# Antibody Fv designs against a ribonuclease P protein

The target was the ribonuclease P protein component from Alphaproteobacteria.

Target sequence: MTHLERLRIRPDFLAAAKGEKKPMPGLVLQARVNSDHNHIRYGLTTSKKVGNAVARNRVRRRLRVAAEQILPHSGRRGFDYVLIGRQATLARTFRDLLKDLESAIKRIHVTPQGTQNAPQGNVSSNSDLNKRS

Starting Fv, with heavy (H:) and light (L:) chains numbered sequentially: VH: DVQLQESGPSLVKPSQTLSLTCSVTGDSITSSSWSWIRKFPGNRLEYMGYVYYSGSLYYNPSLKSRISITRDTSKNQYYLDLNSVTTEDTATYYCANRGLDYWGQGTLVTVSA VL: DIVLTQSPATLSVTPGNSVSLSCRASQSVEQLLHWYQQKSHESPRLLIKAATIRASGIPSRFSGSGSGTDFTLSINSVETEDFGMYFCQQNYKDISTFGGGTKLEIK

Modelled complex:
């Protein structure tokens, strides 16, 4: 199984923020290749609008458990991922959160040249996918 | 902008220890992972080992009994020690980050009696 | 050790033509295969990371393809500054290995 590690330093989060992005109903996923390692790494953040410290800690815990279930099988080695919690993350069922993450990973990696414009939420088709296809 | 520069002797006698320094500017050595690579006469490249940003060490098994990589975070430098050298260790030695997108200029080290 | 076999050893080309350089791994390295250019008296320069992703500042005439064991670096419309050595490198294992190189030279 692929080794899974946490991002810890701000420069890695900033670099991921400049990479590819895929917003989903329950989270936003960022991804970038990082040749400095050969395993999967992930970071967790929350938006300011999530709420107080209790709410933010709950969002991080839910995202951490989701990442640890999905990334070992669906993530690509050599990538850094950042999962961004939103207010909607609190209300999302855990099952739907897992589906969001898996779909985001598949979509963020689809294009033949390192993904530029994966149709993110292309309204006609991708909006319908946000309802659990 | 990250820059790396090798320094150390250009001539080492057999059985001695080859010691090289890599000076890093533009990044903290604890924020990245750092490697040593060498290029033999005849253009063969060999990856010698690296220090992970956490401090963990990874050595090429062919060198494991002879190689040591260390860091000095206060000087922003990392080091190669290669013990018990022979003429077969004559090569150009490079320091680089682990991703190999930043390289030093290289330093030729000749091992001869 | 994972052996990377590059072919051809030497490739002669007229500027303006296109070329493909091959790297074959002795076992799967997934997409953890990287390409470098090295000109005389210079350090290696990263061209392609993770088989297909151009490094920053690399011209679009360079592209990479493949996964697993068979990988290709393509140079569309070779320019005079492209002549030199090309190496593949895997970091699938913690200790990397390099291919033996392909020399790209003017025909």
């Amino acid at each position: 199984m692929t080794h899974l590690e946490r991002l810890r330093i701000r420069p890695d989060f900033l670099a991921a923020a400049k990479g590819e992005k895929k917003p989903m109903p329950g989270l936003v996923l960022q991804a970038r290749v990082n040749s400095d390692h050969n395993h999967i790494r992930y970071g967790l953040t929350t938006s300011k609008k999530v709420g107080n410290a209790v709410a933010r800690n709950r969002v991080r815990r839910r995202l951490r458990v989701a990442a640890e279930q999905i990334l070992p099988h669906s993530g690509r080695r050599g990538f850094d991922y950042v999962l961004i919690g939103r207010q909607a993350t609190l209300a999302r069922t855990f099952r739907d959160l897992l589906k969001d993450l898996e779909s985001a990973i598949k979509r963020i990696h689809v294009t033949p040249q390192g993904t530029q414009n994966a149709p993110q939420g292309n309204v006609s088709s991708n909006s319908d996918l946000n309802k659990r296809s | 902008d990250v820059q790396l520069q090798e320094s150390g002797p250009s001539l080492v006698k057999p059985s001695q220890t080859l010691s090289l320094t890599c000076s890093v500017t533009g990044d903290s050595i604890t924020s990245s992972s750092w490697s040593w690579i060498r290029k033999f006469p005849g253009n063969r490249l060999e990856y010698m080992g690296y220090v992970y940003y956490s401090g963990s060490l990874y050595y090429n098994p062919s060198l494991k009994s002879r190689i040591s990589i260390t860091r000095d975070t206060s000087k922003n430098q990392y080091y190669l020690d290669l013990n018990s050298v022979t003429t077969e260790d004559t090569a150009t030695y490079y320091c680089a980050n682990r991703g190999l997108d930043y390289w030093g200029q290289g330093t030729l080290v000749t091992v001869s009696a | 050790d994972i052996v990377l076999t590059q072919s051809p050893a030497t490739l002669s080309v007229t500027p303006g033509n296109s070329v493909s350089l091959s790297c074959r791994a002795s076992q799967s390295v997934e997409q953890l295969l990287h390409w470098y250019q090295q000109k005389s008296h210079e350090s290696p320069r990263l061209l392609i990371k993770a088989a297909t992703i151009r490094a920053s500042g690399i011209p679009s005439r360079f592209s990479g393809s493949g996964s697993g064991t068979d990988f290709t670096l393509s140079i569309n419309s070779v320019e005079t500054e492209d002549f030199g050595m090309y190496f593949c490198q895997q970091n699938y294992k913690d200790i990397s290995t390099f291919g033996g190189g392909t020399k790209l030279e003017i025909k």

All structures and effects on binding described here were computed predictions, and none was measured.

## 1. Design at H:32

The first replacement was S to K at position H:32, in CDR-H1, where serine grazed the target's D36 (target residues carry no chain prefix). In the prediction it seemed to help binding, and the design became the incumbent.

Lysine also only grazed D36, but the pose shifted. H:N97 gained a hydrogen bond to D36, L:S20 met N122, and H:D101 moved near the like-charged D36. The benefit may have been indirect, with lysine offsetting this cluster of negative charge.

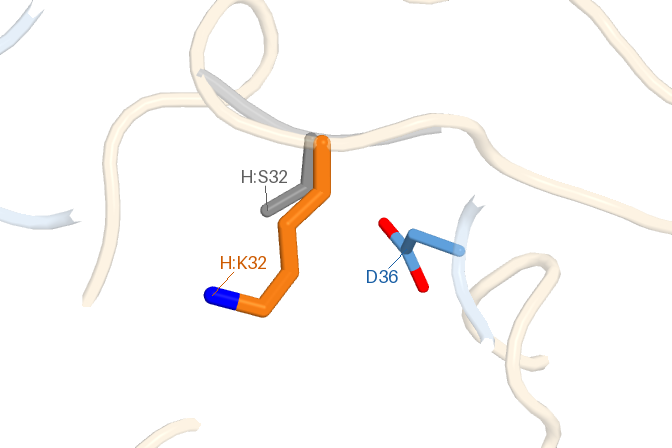
S to K at H:32 beside D36, with the old binder overlaid on the new pose, the old side chain gray, the new one orange and target residues blue. In every panel, a dashed line is a polar contact in that particular model; a bond that most other predictions lack is treated as absent in the text.

## 2. Design at H:53

Y to G at position H:53 replaced a CDR-H2 tyrosine that hydrogen-bonded to E5. Afterward, the binder showed a predicted loss in affinity relative to the incumbent, which was retained.

Glycine made no stable contact. The pose shifted, H:Y52 lost its own bond to E5, and L:S20 left N122. Removing one ring probably loosened the whole loop's hold on E5.

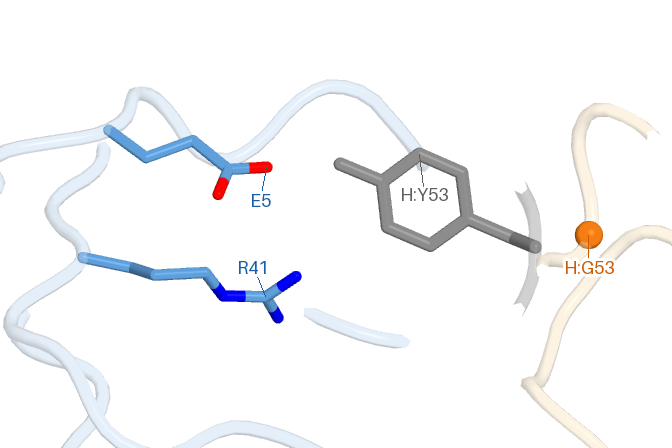
Y to G at H:53, with target E5 and R41.

## 3. Design at H:32, H:57 and L:93

This design combined K to S at position H:32, L to T at position H:57 and K to G at position L:93. The two lysines lightly touched D36 and N38, respectively, and the leucine had no regular partner. The variant was predicted to be strongly affinity-lowering and was discarded.

L:G93 gained a backbone hydrogen bond to N38, H:S32 still grazed D36, and H:T57 remained unengaged. H:D101 moved away from D36, and L:S20 from N122. Undoing design 1 plausibly contributed, but the contacts did not explain so large a loss.

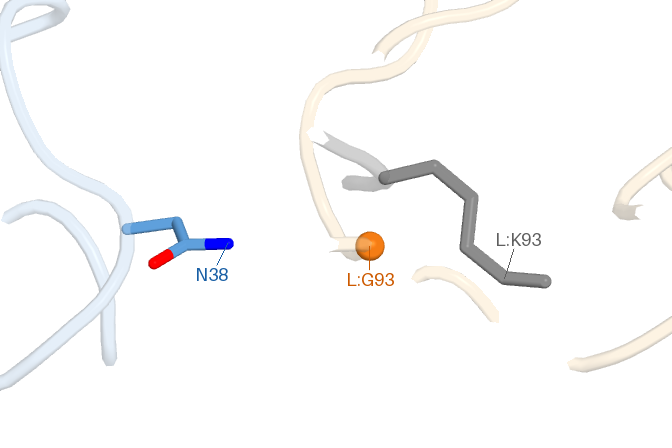
K to G at L:93, with target N38.

## 4. Design at H:53 and L:53

Y to W at position H:53 accompanied I to Y at position L:53, in CDR-L2. The original tyrosine bonded to E5, and the isoleucine rested against V33. With both applied, modelled binding was enhanced, and this design became the incumbent.

Tryptophan kept the E5 bond and lay against E5 and R8, while L:Y53 covered both V33 and F79. The shifted pose added backbone hydrogen bonds from H:T30 to R8, H:R98 to D36 and H:G99 to S35, although L:S20 left N122. Larger rings probably buried more surface, but their contributions could not be separated.

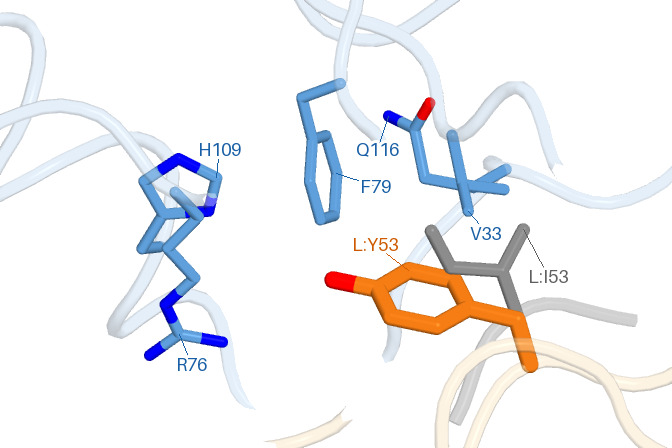
I to Y at L:53, with target residues including V33, F79 and H109.

## 5. Design at H:33 and H:99

The replacements were S to R at position H:33 and G to L at position H:99, in CDR-H3. Both original residues made backbone hydrogen bonds to D36, and the glycine also bonded to S35. If both were made, the prediction indicated, binding would be severely compromised. The incumbent stayed.

The complex could no longer be modelled reliably. Either bulky side chain might have crowded a site where the backbone needed to approach closely.

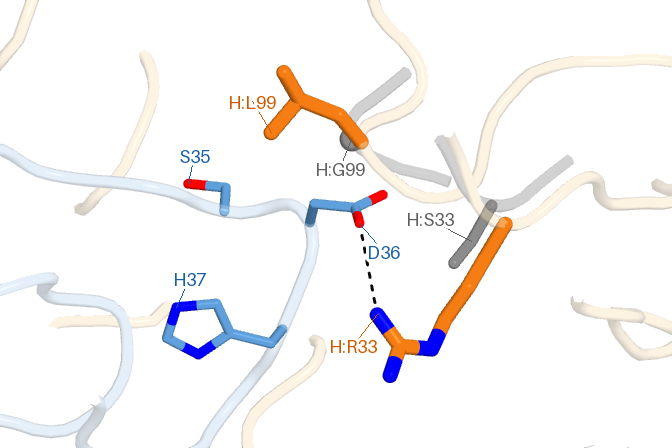
S to R at H:33 and G to L at H:99, with target S35, D36 and H37.

## 6. Design at H:52, H:53 and L:31

This design made Y to S at position H:52, W to Y at position H:53 and Q to Y at position L:31, in CDR-L1. H:Y52 had packed against and bonded to E5 and H39, H:W53 had engaged E5 and R8, and L:Q31 had bonded to R76. Together the replacements seemed to help predicted binding, giving a new incumbent.

H:S52 made no stable contact, H:Y53 only brushed E5, and the H:T30–R8 and H:G99–S35 bonds disappeared. In the shifted pose, however, L:Y31 lay against R76, L:A50 reached F79, and L:Y53 hydrogen-bonded to H109. Aromatic rings pair well with arginine, and a closer light-chain fit may have outweighed the heavy-chain losses.

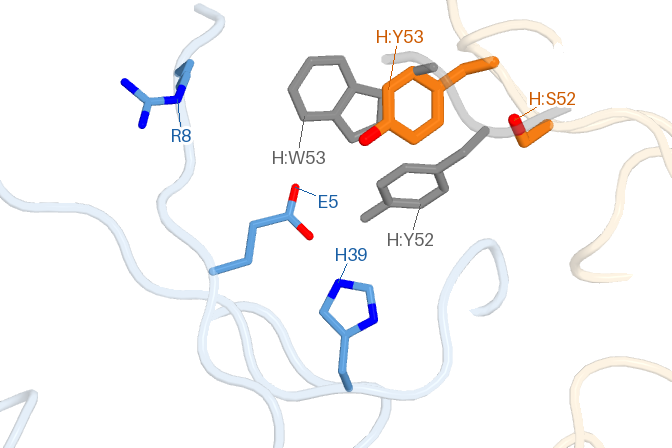
Y to S at H:52 and W to Y at H:53, with target E5, R8 and H39.

## 7. Design at L:94

D to H at position L:94 changed a CDR-L3 residue that only skimmed N38. The binder then showed predicted parity in affinity with the incumbent, so the replacement was not adopted.

The pose shifted, but histidine touched N38 just as lightly. The position was probably too peripheral for its charge to matter.

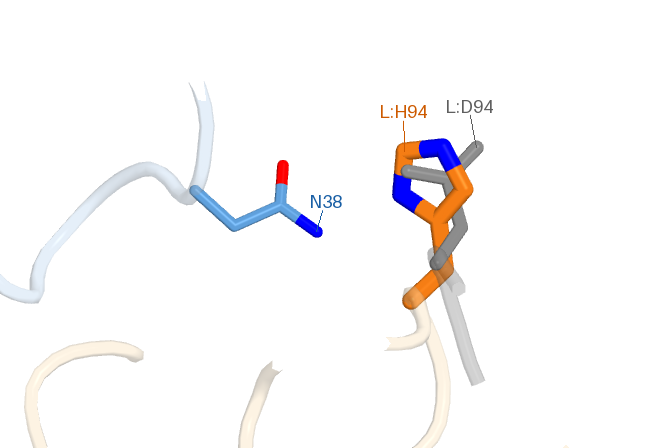
D to H at L:94, with target N38.

## 8. Design at H:54 and L:94

S to T at position H:54, where serine had no regular partner, was paired with D to H at position L:94, at the edge of N38. The variant was predicted to be affinity-preserving, and the incumbent stayed.

Despite a shift in pose, neither residue gained a contact. Threonine's extra methyl group apparently had nothing to rest against.

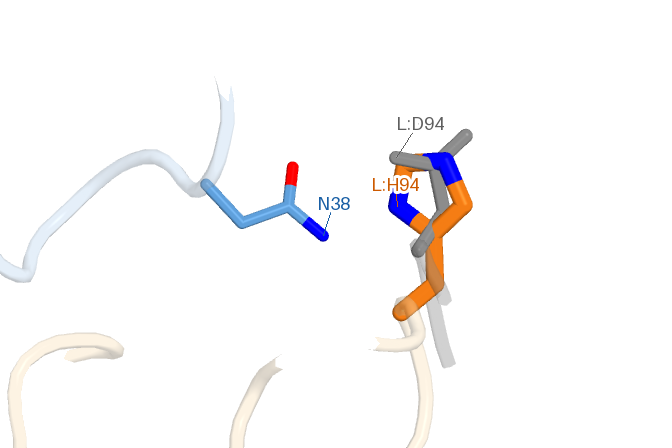
D to H at L:94 in the paired design, with target N38.

## 9. Design at L:31

Y to R at position L:31 replaced the ring lying against R76. With this applied, computed binding was reduced, and tyrosine was retained.

Arginine still packed against R76 but brought two positive charges together. The pose shifted and L:A50 lost F79, consistent with repulsion disturbing the light chain's fit.

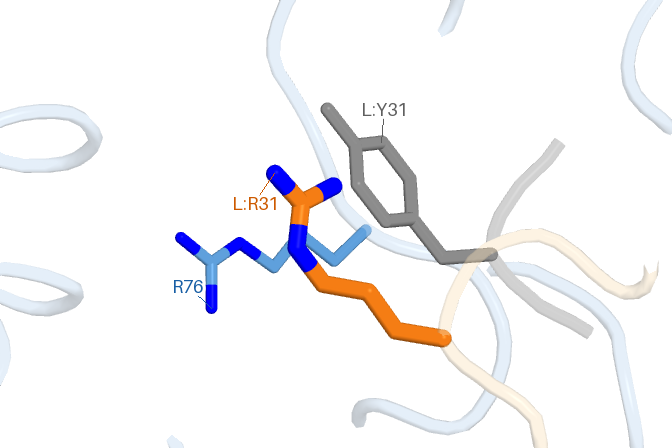
Y to R at L:31, with target R76.

## 10. Design at H:98, H:99 and L:53

This design combined R to M at position H:98, G to E at position H:99 and Y to F at position L:53. Both heavy-chain residues hydrogen-bonded to D36, with the arginine also packing against it. The tyrosine covered V33 and F79 and bonded to H109. If all three were made, binding was expected to be badly compromised, so none was kept.

No dependable binding geometry emerged. Exchanging a positive charge for a negative one beside D36 was a plausible cause, as were crowding at H:99 and loss of the tyrosine hydroxyl.

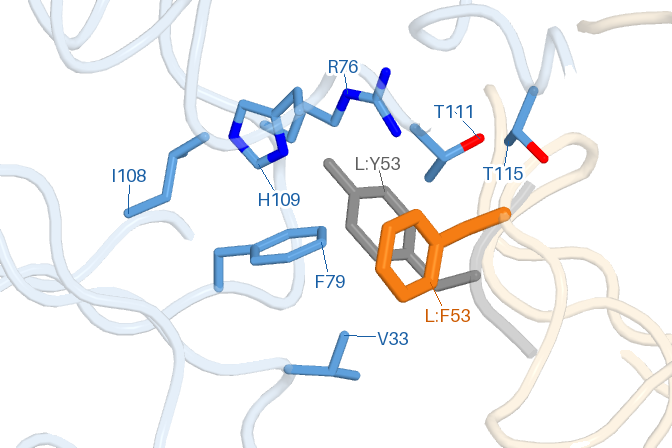
Y to F at L:53, with target residues including V33, F79 and H109.

## 11. Design at H:100, L:92 and L:94

The replacements were L to A at position H:100, Y to L at position L:92 and D to H at position L:94. The leucine was unengaged and the aspartate grazed N38. The tyrosine packed against R77 and made backbone bonds to N38 and R77. The combination seemed not to matter for predicted binding and was not adopted.

L:L92 kept the N38 bond and R77 packing but lost the R77 bond. As the pose shifted, L:L32 and L:N91 lost contacts with N38, while H:S33 engaged D36 further and H:Y53 settled against E5. These changes may have cancelled out.

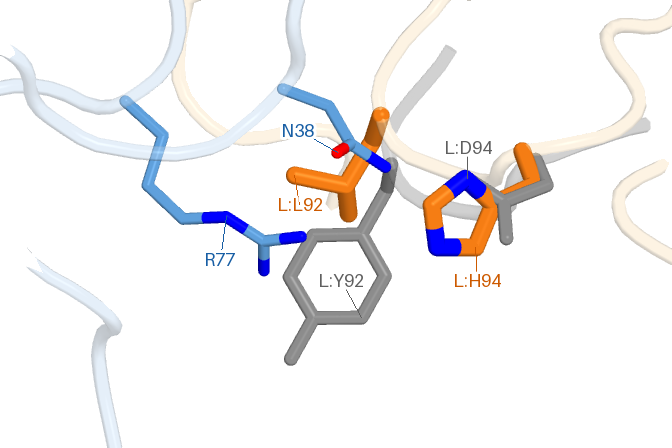
Y to L at L:92 and D to H at L:94, with target N38 and R77.

## 12. Design at H:99

G to T at position H:99 altered a residue whose backbone bonded to D36. Afterward, the binder showed a large predicted loss in affinity, and glycine was retained.

Threonine bonded to the S35 backbone and packed against S35 and D36. However, the pose shifted, H:N97 lost its D36 bond, and H:R98 no longer packed there. The side chain probably wedged CDR-H3 away from D36, suggesting that lack of room also affected designs 5 and 10.

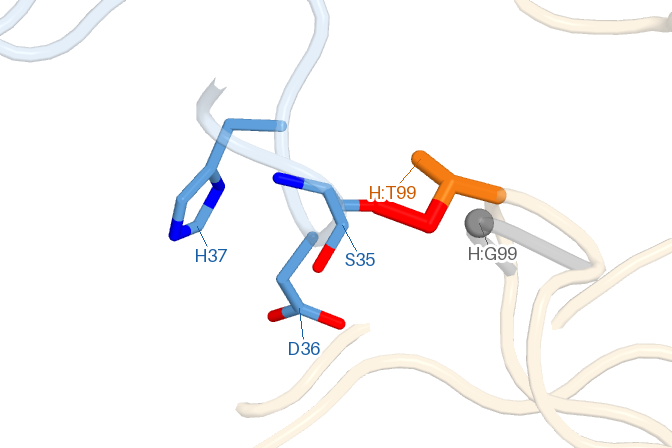
G to T at H:99, overlaid on the new pose with target S35, D36 and H37.

## 13. Design at L:30, L:31 and L:92

E to S at position L:30 was combined with Y to R at position L:31 and Y to K at position L:92. The glutamate formed a salt bridge with R77. The tyrosines packed against R76 and R77, respectively, and L:Y92 made backbone bonds to N38 and R77. The variant was predicted to be affinity-lowering and was discarded.

The salt bridge vanished, L:R31 sat against the like-charged R76, and L:A50 left F79 as the pose shifted. L:K92 kept both backbone bonds but not the packing. Given design 9, L:R31 alone could have accounted for the loss.

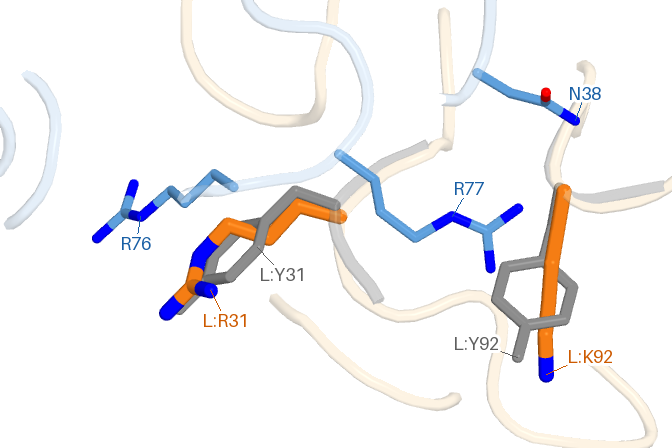
Y to R at L:31 and Y to K at L:92, overlaid on the new pose with target N38, R76 and R77.

## 14. Design at L:92

Y to K at position L:92 was then made alone, at the residue that packed against R77 and bonded to both it and N38. With this applied, modelled binding was maintained, and the incumbent stayed.

In a shifted pose, lysine kept only the backbone bond to N38 and placed its charge near R77. Tyrosine, leucine and lysine all made that bond, which suggested that the backbone mattered most here.

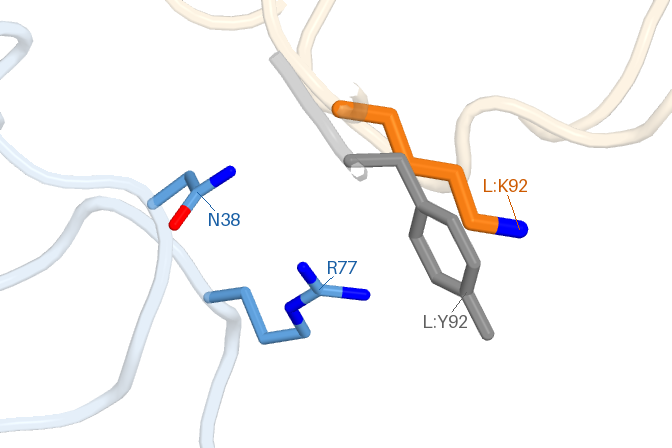
Y to K at L:92, with target N38 and R77.

## 15. Design at L:31

Y to F at position L:31 removed the hydroxyl from the ring against R76. If this were made, binding was expected to be essentially untouched, and tyrosine was kept.

The pose shifted, but phenylalanine still lay against R76. The uncharged ring, rather than its hydroxyl, was probably the useful feature.

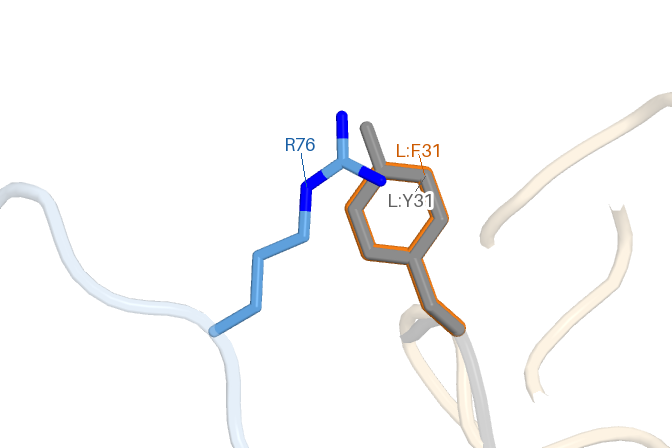
Y to F at L:31, overlaid on the new pose with target R76.

## 16. Design at L:49 and L:53

K to R at position L:49, in the framework, accompanied Y to E at position L:53. Both original residues packed against V33, and the tyrosine also contacted F79 and bonded to H109. The pair seemed to hurt predicted binding and was discarded.

Both new residues reached V33, but the F79 and H109 contacts of L:53 were lost, and the shifted pose broke the L:E30–R77 salt bridge. Glutamate was probably a poor cover for this hydrophobic patch, although an effect of L:R49 could not be excluded.

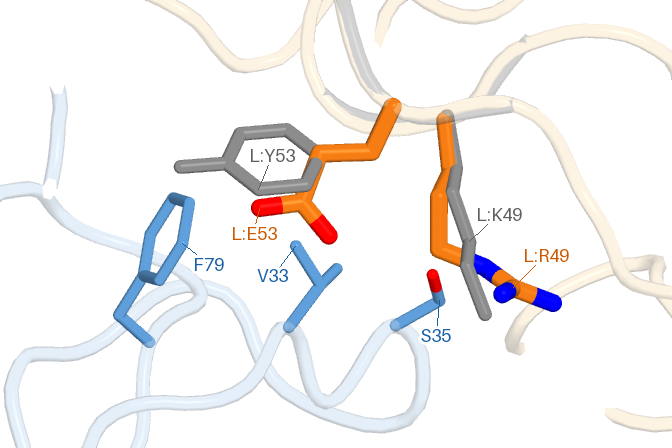
K to R at L:49 and Y to E at L:53, overlaid on the new pose with target V33, S35 and F79.

## The resulting binder

Design 6 was the best overall, with a confidently modelled interface and far better predicted binding than the starting Fv. It differed from the start by H:K32, H:S52, L:Y31 and L:Y53.

Final sequence: VH: DVQLQESGPSLVKPSQTLSLTCSVTGDSITSKSWSWIRKFPGNRLEYMGYVSYSGSLYYNPSLKSRISITRDTSKNQYYLDLNSVTTEDTATYYCANRGLDYWGQGTLVTVSA VL: DIVLTQSPATLSVTPGNSVSLSCRASQSVEYLLHWYQQKSHESPRLLIKAATYRASGIPSRFSGSGSGTDFTLSINSVETEDFGMYFCQQNYKDISTFGGGTKLEIK

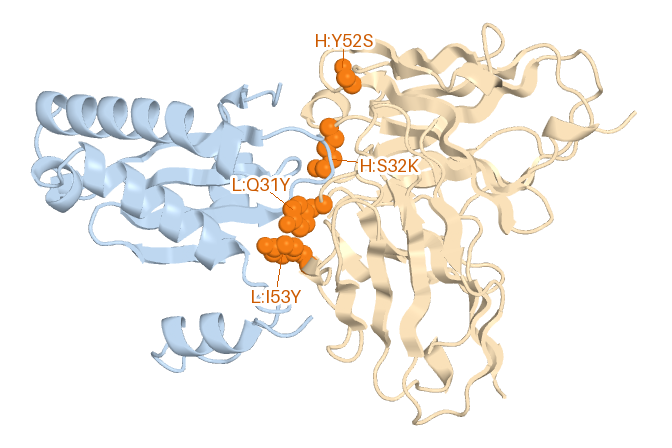
The final complex, with the target pale blue, the binder pale orange and the side chains that differ from the start as orange spheres.

## What the predictions favored

Target D36 was held by H:S33, H:N97, H:R98 and H:G99. The predictions favored lysine nearby at H:32 and glycine at H:99, where every design with a larger residue fared far worse.

At R76, they favored an aromatic L:31, either tyrosine or phenylalanine, over arginine. The V33–F79 patch was covered by L:K49, L:A50 and L:Y53. Tyrosine appeared to suit L:53 because its ring buried hydrophobic surface while its hydroxyl could reach H109.

N38 and R77 were held by L:L32 packing, the L:N91 and L:Y92 backbones, and the L:E30 salt bridge, whose value was never tested alone. L:92, L:94 and H:54 tolerated the alternatives tried. Close contact with E5 appeared dispensable once the light chain fitted more closely, although glycine at H:53 was unfavorable in the earlier pose.

The choices to avoid, on these predictions, were a side chain at H:99, a positive charge at L:31 and, less certainly, an acidic residue at L:53.